# Side-chain changes in a minibinder for a mycobacterial HypC/HybG/HupF chaperone

Target, a HypC/HybG/HupF family hydrogenase formation chaperone from Mycobacterium sp.: MCLGIPGQVVAMMSGYGGQLVLVDVAGEQRPVNIGMLPDETFDAGDWVIIHMGFVVEKTDARGAAAAMAGLRLMGSGLDEDP

Starting minibinder, 76 residues: SSPELEELRELARSGEPQDIHNAYFNYLSSGGDEREAREIGEEAIRRAEEEGDEREAAELRDAIEFIERFYRRKYQ

Co-folded model of the target and the binder:
């Protein structure tokens, strides 16, 4: 089972032909690549699932909460620091 | 060589993993050569290993494999 990291789009970024967006992940903003979903449009507020720095799926708040719950059960939490 | 290829080569020598991943995908999605991209990606992995950054090397391997699987599926 491939679990992704949920996030919410904050803004579009410049660079790589507009393929980067700024995404809020658990309160931390990071650039994420949307080029793998060329047929999708992204706006601030959209919920996404992220893998390896790429958006792999658009979702909603419910799907994002489910993904977060799954990550916590697997112990791969978003705040696994040093 | 293309601007995308030149950027990928430059980042492979001294760039951060996220920038390398983005340049790798950009090169392939702009019509780049998978074989050449893979060679450059392997050079970036070797650089990380030589610098003792085993976590970075593993991250680069995983990302390159992920990008290549996606590319074969979508942009074949």
């Amino acid at each position: 089972m491939c679990l992704g990291i949920p996030g919410q789009v904050v803004a579009m970024m410049s660079g790589y032909g507009g393929q980067l967006v700024l995404v809020d992940v658990a309160g931390e903003q990071r650039p994420v690549n949307i080029g793998m979903l060329p047929d999708e449009t992204f706006d601030a507020g959209d919920w996404v699932i992220i893998h390896m720095g790429f958006v792999v799926e658009k979702t909603d708040a419910r799907g994002a909460a489910a993904a977060m719950a799954g990550l916590r059960l697997m112990g791969s939490g978003l705040d696994e620091d040093p | 060589s293309s601007p995308e290829l030149e950027e990928l080569r430059e980042l492979a020598r001294s760039g951060e993993p996220q920038d390398i991943h983005n340049a790798y995908f950009n090169y392939l999605s702009s019509g780049g050569d998978e074989r050449e991209a893979r060679e450059i990606g392997e050079e970036a992995i070797r650089r990380a290993e030589e610098e003792g950054d085993e976590r970075e090397a593993a991250e680069l391997r995983d990302a390159i494999e992920f990008i290549e699987r996606f590319y074969r599926r979508k942009y074949q």

The site combines target strand residues Leu20, Asn33, His51 and Phe54 with loop residues Tyr16, Gly17, Gln19, Gly35, Met36, Met52 and Gly53. In the starting binder, Glu7 of helix 1 and Asn22 and Asn26 of helix 2 gather around target Tyr16. Binder Phe25 of helix 2 joins Phe66, Ile67 and Phe70 of helix 4 over a largely nonpolar patch formed by target Met36, Phe54 and their neighbours.

All structures and effects on binding are a prediction model's presumably reasonable estimates, and none has been measured. Each design is made from, and compared with, the best one so far, called the reference.

## Helix 4 and the Tyr16 loop

Mutating binder lysine 74 to arginine leaves the score essentially unchanged. The lysine, near the end of helix 4, only grazes target Pro38, whereas arginine rests against it and forms a salt bridge with target Asp39. An ion pair at the rim may gain little over contact with water. The starting design remains the reference.

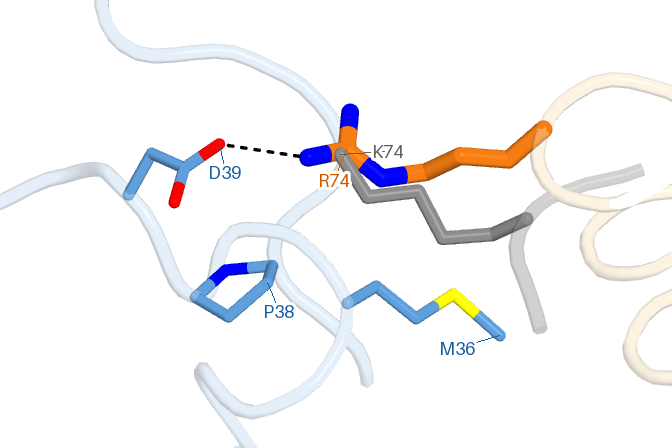
Lysine 74 to arginine, with the old side chain in gray, the new one in orange, and target Met36, Pro38 and Asp39 in blue. These views use one predicted model apiece and draw its polar contacts as dashes; the discussion ignores those that don't recur across predictions.

Changing asparagine 26 to phenylalanine gives a design that is superior by the score. Asparagine lies against target Tyr16; the ring keeps that contact and extends to target Gly17. Binder Ala23 also meets the tyrosine, while binder Phe66 loses target Val56. A broad, flat side chain plausibly suits a surface made of an aromatic ring and glycine backbone. Phe26 is carried forward.

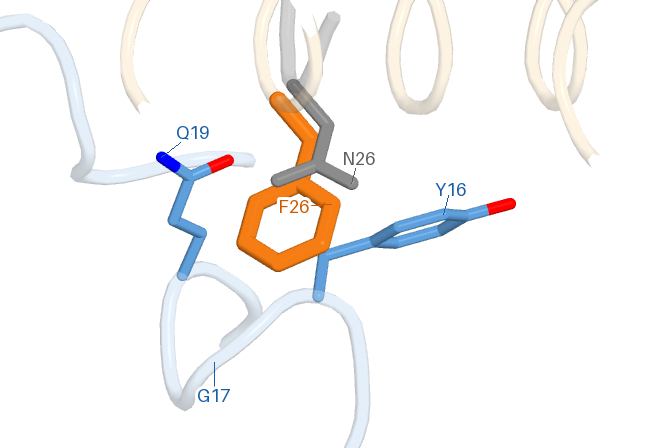
Asparagine 26 to phenylalanine, beside target Tyr16, Gly17 and Gln19.

With phenylalanine 66 mutated to methionine, the design is level with the reference. Both side chains contact target Met36, His51, Met52 and Phe54, and binder His21 now settles against target Phe54. The flexible thioether seems able to cover this patch about as well as the ring. The mutation is not retained.

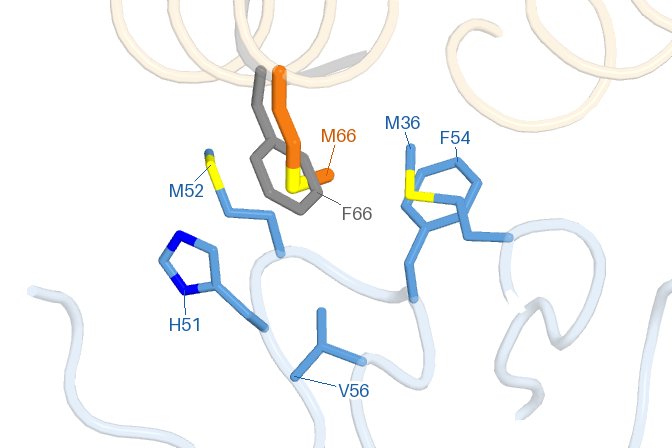
Phenylalanine 66 to methionine, with target Met36, His51, Met52, Phe54 and Val56.

Leucine 11 to valine, together with phenylalanine 26 to isoleucine, is far inferior by the score. In the reference, Leu11 of helix 1 skims target Tyr16, and Phe26 covers target Tyr16 and Gly17. The variant cannot be placed reliably on the target. Both new residues are β-branched and may fit these helices poorly, but their effects cannot be separated, and neither is kept.

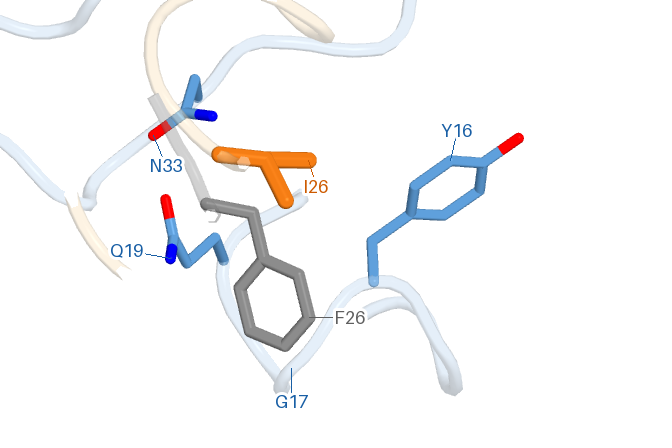
Phenylalanine 26 to isoleucine, near target Tyr16, Gly17, Gln19 and Asn33.

The mutation of asparagine 22 to leucine also makes the design markedly inferior. The asparagine lies against target Tyr16 and hydrogen bonds to target Asn33; with leucine, the model finds no dependable arrangement. Leucine is similar in size but cannot make that bond, which suggests that the polar amide helps locate helix 2. Asn22 stays.

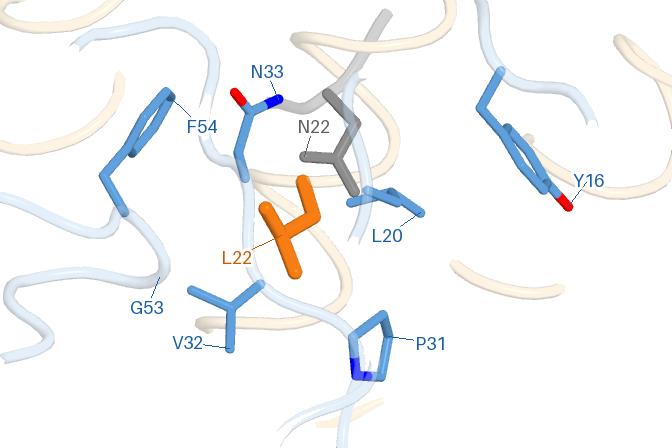
Asparagine 22 to leucine, among target residues including Tyr16, Leu20, Asn33 and Phe54.

Mutating leucine 11 to tryptophan yields a design greatly inferior to the reference. Leucine has only marginal contact with target Tyr16, yet the placement of the whole binder becomes uncertain. The lost contact hardly explains this; the bulky indole may crowd the tyrosine or disturb the binder's own helices. Leucine is retained.

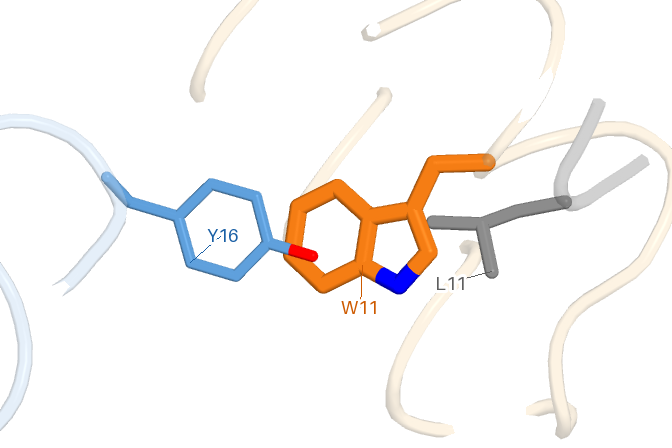
Leucine 11 to tryptophan, laid onto the earlier design's pose beside target Tyr16.

## The Met36 and Phe54 patch and its surroundings

Lysine 74 to tyrosine makes no appreciable difference to the score. Lysine's glancing contact with target Pro38 gives way to a ring with no persistent target partner. Together with the arginine result, this suggests that position 74 contributes little, and the reference stands.

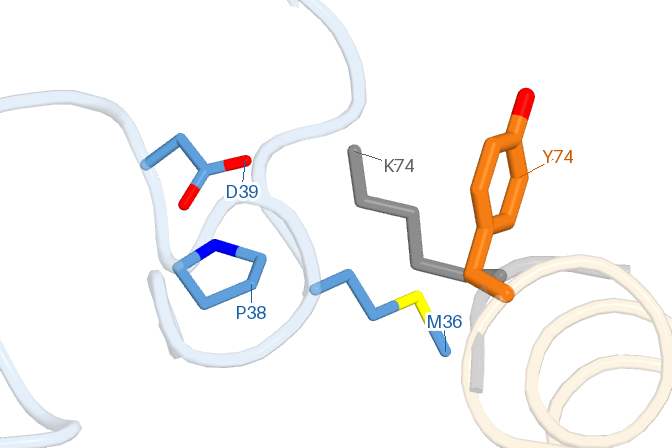
Lysine 74 to tyrosine, near target Met36, Pro38 and Asp39.

A design combining alanine 23 to glycine with phenylalanine 66 to leucine is far inferior by the score. Ala23 had touched target Tyr16, and Phe66 had spanned target Met36, His51, Met52 and Phe54; the new complex is too uncertain to assign contacts. Glycine may loosen helix 2, and leucine may cover less of the patch. Either could be responsible, and both are dropped.

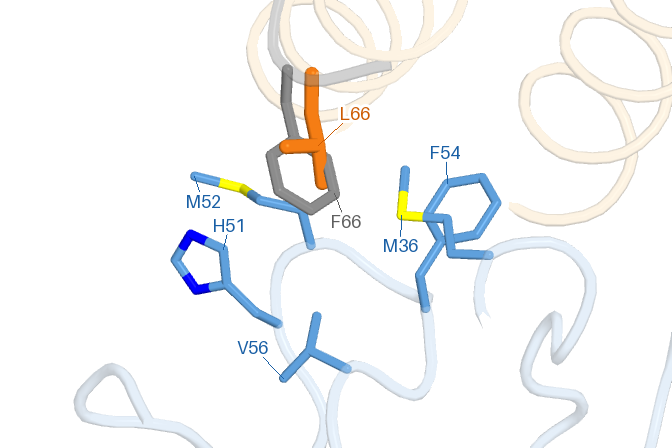
Phenylalanine 66 to leucine, with target Met36, His51, Met52, Phe54 and Val56.

Pairing leucine 11 to aspartate with phenylalanine 66 to asparagine is likewise inferior by a wide margin. No reliable complex emerges. One mutation puts a charge near target Tyr16, and the other offers a small amide to the nonpolar surface around target Phe54. Both groups are probably costly to bury, although the pair does not show which matters more. The reference is unchanged.

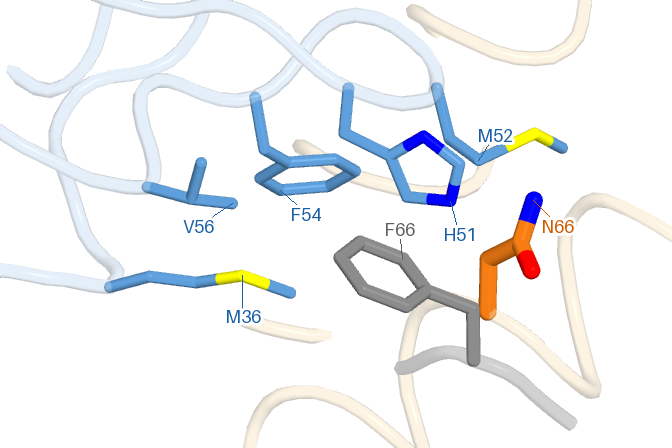
Phenylalanine 66 to asparagine, overlaid on the earlier design's pose near target Met36, His51, Met52 and Phe54.

When phenylalanine 66 to asparagine accompanies phenylalanine 70 to histidine, the design is again far inferior. Both original rings lie on target Met36, with Phe66 reaching further across the patch, and without them the binder's position is poorly defined. Helix 4 appears to need a hydrophobic face here, though neither mutation is tested alone. Both are set aside.

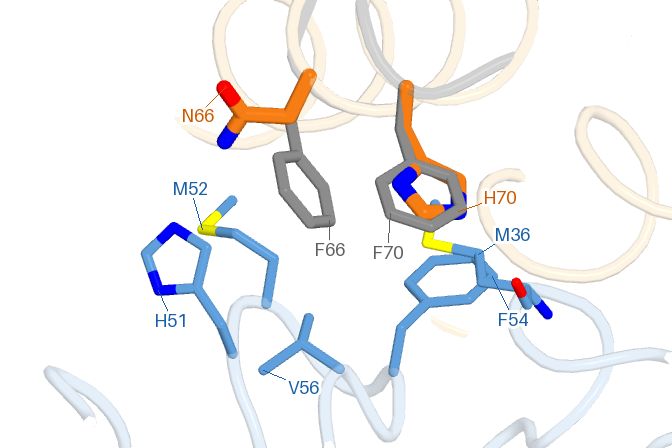
Phenylalanine 66 to asparagine and phenylalanine 70 to histidine, laid onto the earlier design's pose near target Met36, Met52 and Phe54.

## Along helix 2, from the Met52 loop to the Tyr16 loop

Histidine 21 to lysine proves superior by the score. Histidine only brushes target Phe54, whereas lysine hydrogen bonds to the backbone of target Met52. Its long, flexible chain presumably brings a donor to a loop carbonyl that the shorter ring does not reach. The new reference carries Lys21 and Phe26.

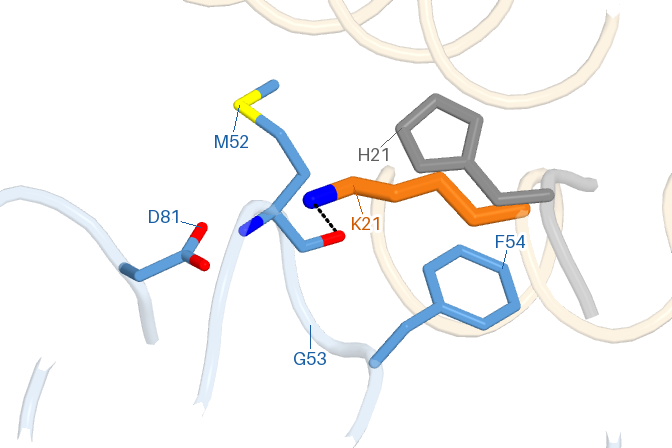
Histidine 21 to lysine, with target Met52, Gly53, Phe54 and Asp81.

Mutating phenylalanine 25 to threonine and phenylalanine 26 to leucine produces a greatly inferior design. Thr25 keeps target Gly35 and Phe54 but loses Gln19 and Met36, while Leu26 keeps target Tyr16 but loses Gly17. Binder Ala23 also leaves the tyrosine, although binder Phe66 regains target Val56. Thinner coverage by helix 2 is a likely cause, with each mutation's share unknown. Neither is adopted.

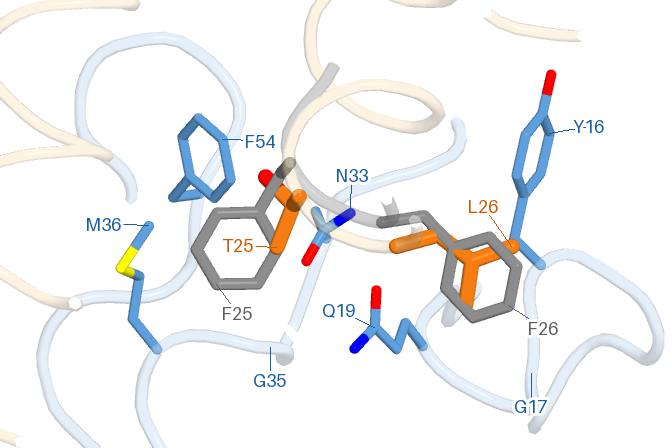
Phenylalanine 25 to threonine and phenylalanine 26 to leucine, facing target Tyr16, Gly17, Gln19, Gly35, Met36 and Phe54.

On its own, phenylalanine 26 to valine is far inferior by the score. Valine still touches target Tyr16 but falls short of target Gly17, and binder Ala23 loses its contact with the tyrosine. These are the contacts that arrived with Phe26, suggesting that reach and shape matter beyond hydrophobicity alone. The ring stays.

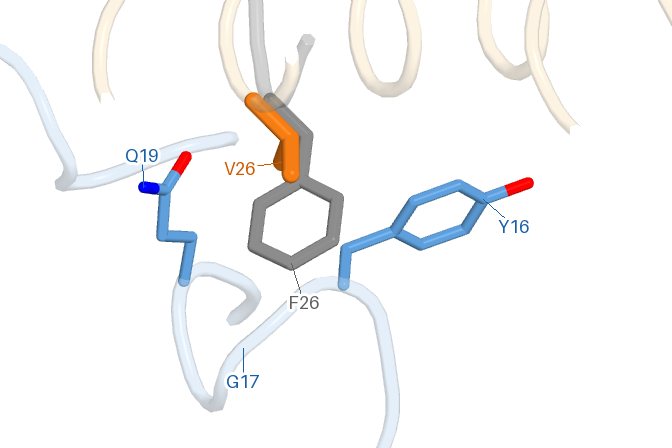
Phenylalanine 26 to valine, beside target Tyr16, Gly17 and Gln19.

The combination of serine 29 to threonine and phenylalanine 66 to methionine is superior to the reference. Thr29 preserves serine's hydrogen bond to target Gln19, and Met66 holds target Met36, Met52 and Phe54 while giving up His51. These contacts do not explain the gain. Met66 alone was neutral, but that was before Lys21 was present, so the credit cannot be assigned to Thr29. Both mutations are carried forward.

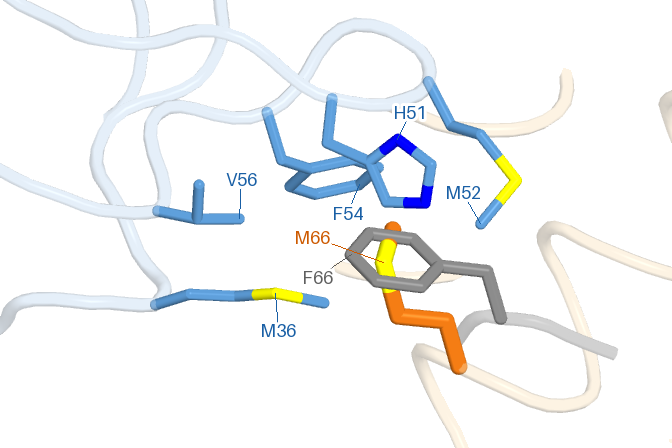
Phenylalanine 66 to methionine, shown against target Met36, His51, Met52, Phe54 and Val56.

Changing glutamine 18 to methionine gives a design comparable to the reference. Glutamine, early in helix 2, lightly touches target Met52 and Gly53, and methionine sits more firmly on Gly53. This small contact may bury too little surface to matter, and Gln18 is kept.

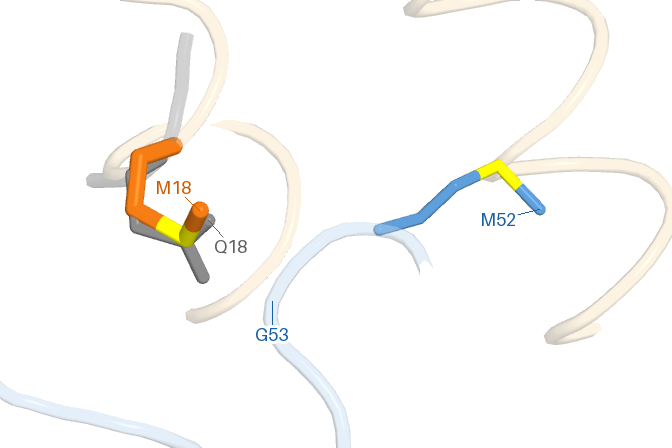
Glutamine 18 to methionine, near target Met52 and Gly53.

Lysine 21 to arginine is neither superior nor inferior by the score. Arginine maintains the hydrogen bond to the target Met52 backbone and adds packing against target Met52 and Phe54, but binder Phe26 loses target Gly17. The changes may offset each other, or the shared hydrogen bond may be what counts. Lysine remains in the reference.

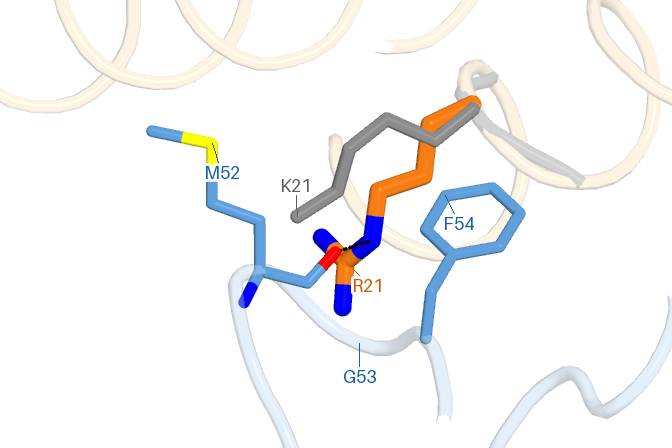
Lysine 21 to arginine, with target Met52, Gly53 and Phe54.

## Helices 1 and 2 against the target loops

Phenylalanine 26 to valine, now in the presence of Thr29 and Met66, is inferior by a large margin. As before, valine retains target Tyr16 without reaching target Gly17, and binder Ala23 parts from the tyrosine. The preference for the larger ring evidently persists in this background, and valine is discarded.

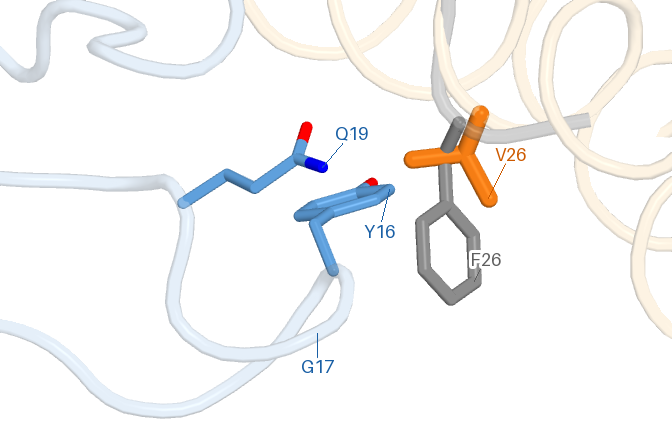
Phenylalanine 26 to valine, shown with target Tyr16, Gly17 and Gln19.

After mutation of glutamate 7 to glycine, the score is much the same. Glutamate both lies against target Tyr16 and hydrogen bonds to it, whereas glycine makes no lasting target contact. The interaction from helix 1 therefore appears dispensable, perhaps because helix 2 already covers the tyrosine. The reference keeps Glu7.

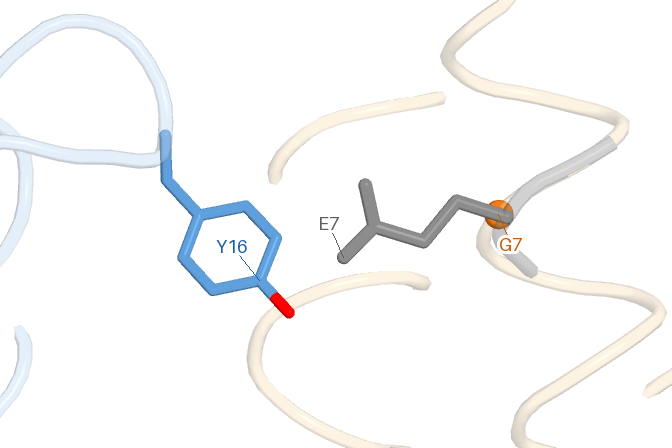
Glutamate 7 to glycine, beside target Tyr16.

Introducing lysine 21 to tyrosine with phenylalanine 26 to asparagine leaves the design far inferior by the score. Tyr21 rests on target Phe54 but lacks the bond to the target Met52 backbone. Asn26 merely grazes target Tyr16 and Gln19, where the ring had covered Tyr16 and Gly17. The pair removes the contacts linked to earlier gains, which probably accounts for the drop, though their shares are unresolved. Neither mutation is kept.

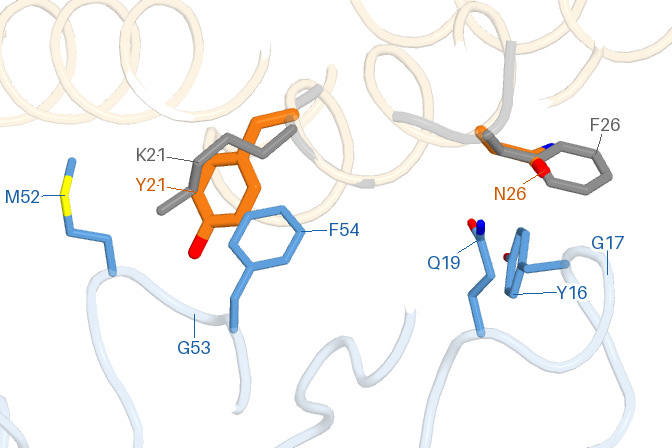
Lysine 21 to tyrosine and phenylalanine 26 to asparagine, with target Tyr16, Gly17, Gln19, Met52, Gly53 and Phe54.

## The whole interface

The best design overall carries histidine 21 to lysine, asparagine 26 to phenylalanine, serine 29 to threonine and phenylalanine 66 to methionine. It is far superior to the starting design by the score, and its interface is predicted with confidence.

Its sequence: SSPELEELRELARSGEPQDIKNAYFFYLTSGGDEREAREIGEEAIRRAEEEGDEREAAELRDAIEMIERFYRRKYQ

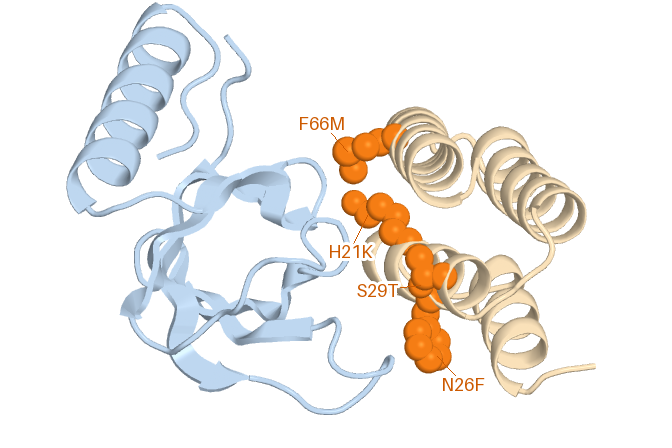
The final complex, with the target in pale blue, the binder in pale orange and the side chains that differ from the start as orange spheres.

The predictions favor a binder that covers both the Tyr16 loop and the patch around target Met36 and Phe54. At the loop, they prefer phenylalanine at binder position 26 over asparagine or valine, with Ala23 fitting alongside. Over the patch, they favor large nonpolar side chains: Phe25, Ile67, Phe70, and methionine or phenylalanine at 66. The case for Phe25 and Phe70 rests on contacts and paired mutations, and that for Ile67 on contacts alone.

Around this packing, the favored binder supplies well-placed hydrogen bonds: Asn22 to target Asn33, a long donor such as lysine or arginine at 21 to the target Met52 backbone, and a small hydroxyl residue at 29 to target Gln19. Contacts gained or lost at binder positions 7, 18 and 74 make little difference to predicted binding. The predictions argue against shrinking Phe26, exchanging the Asn22 amide for leucine, placing tryptophan at 11, or making the contact face of helix 4 polar.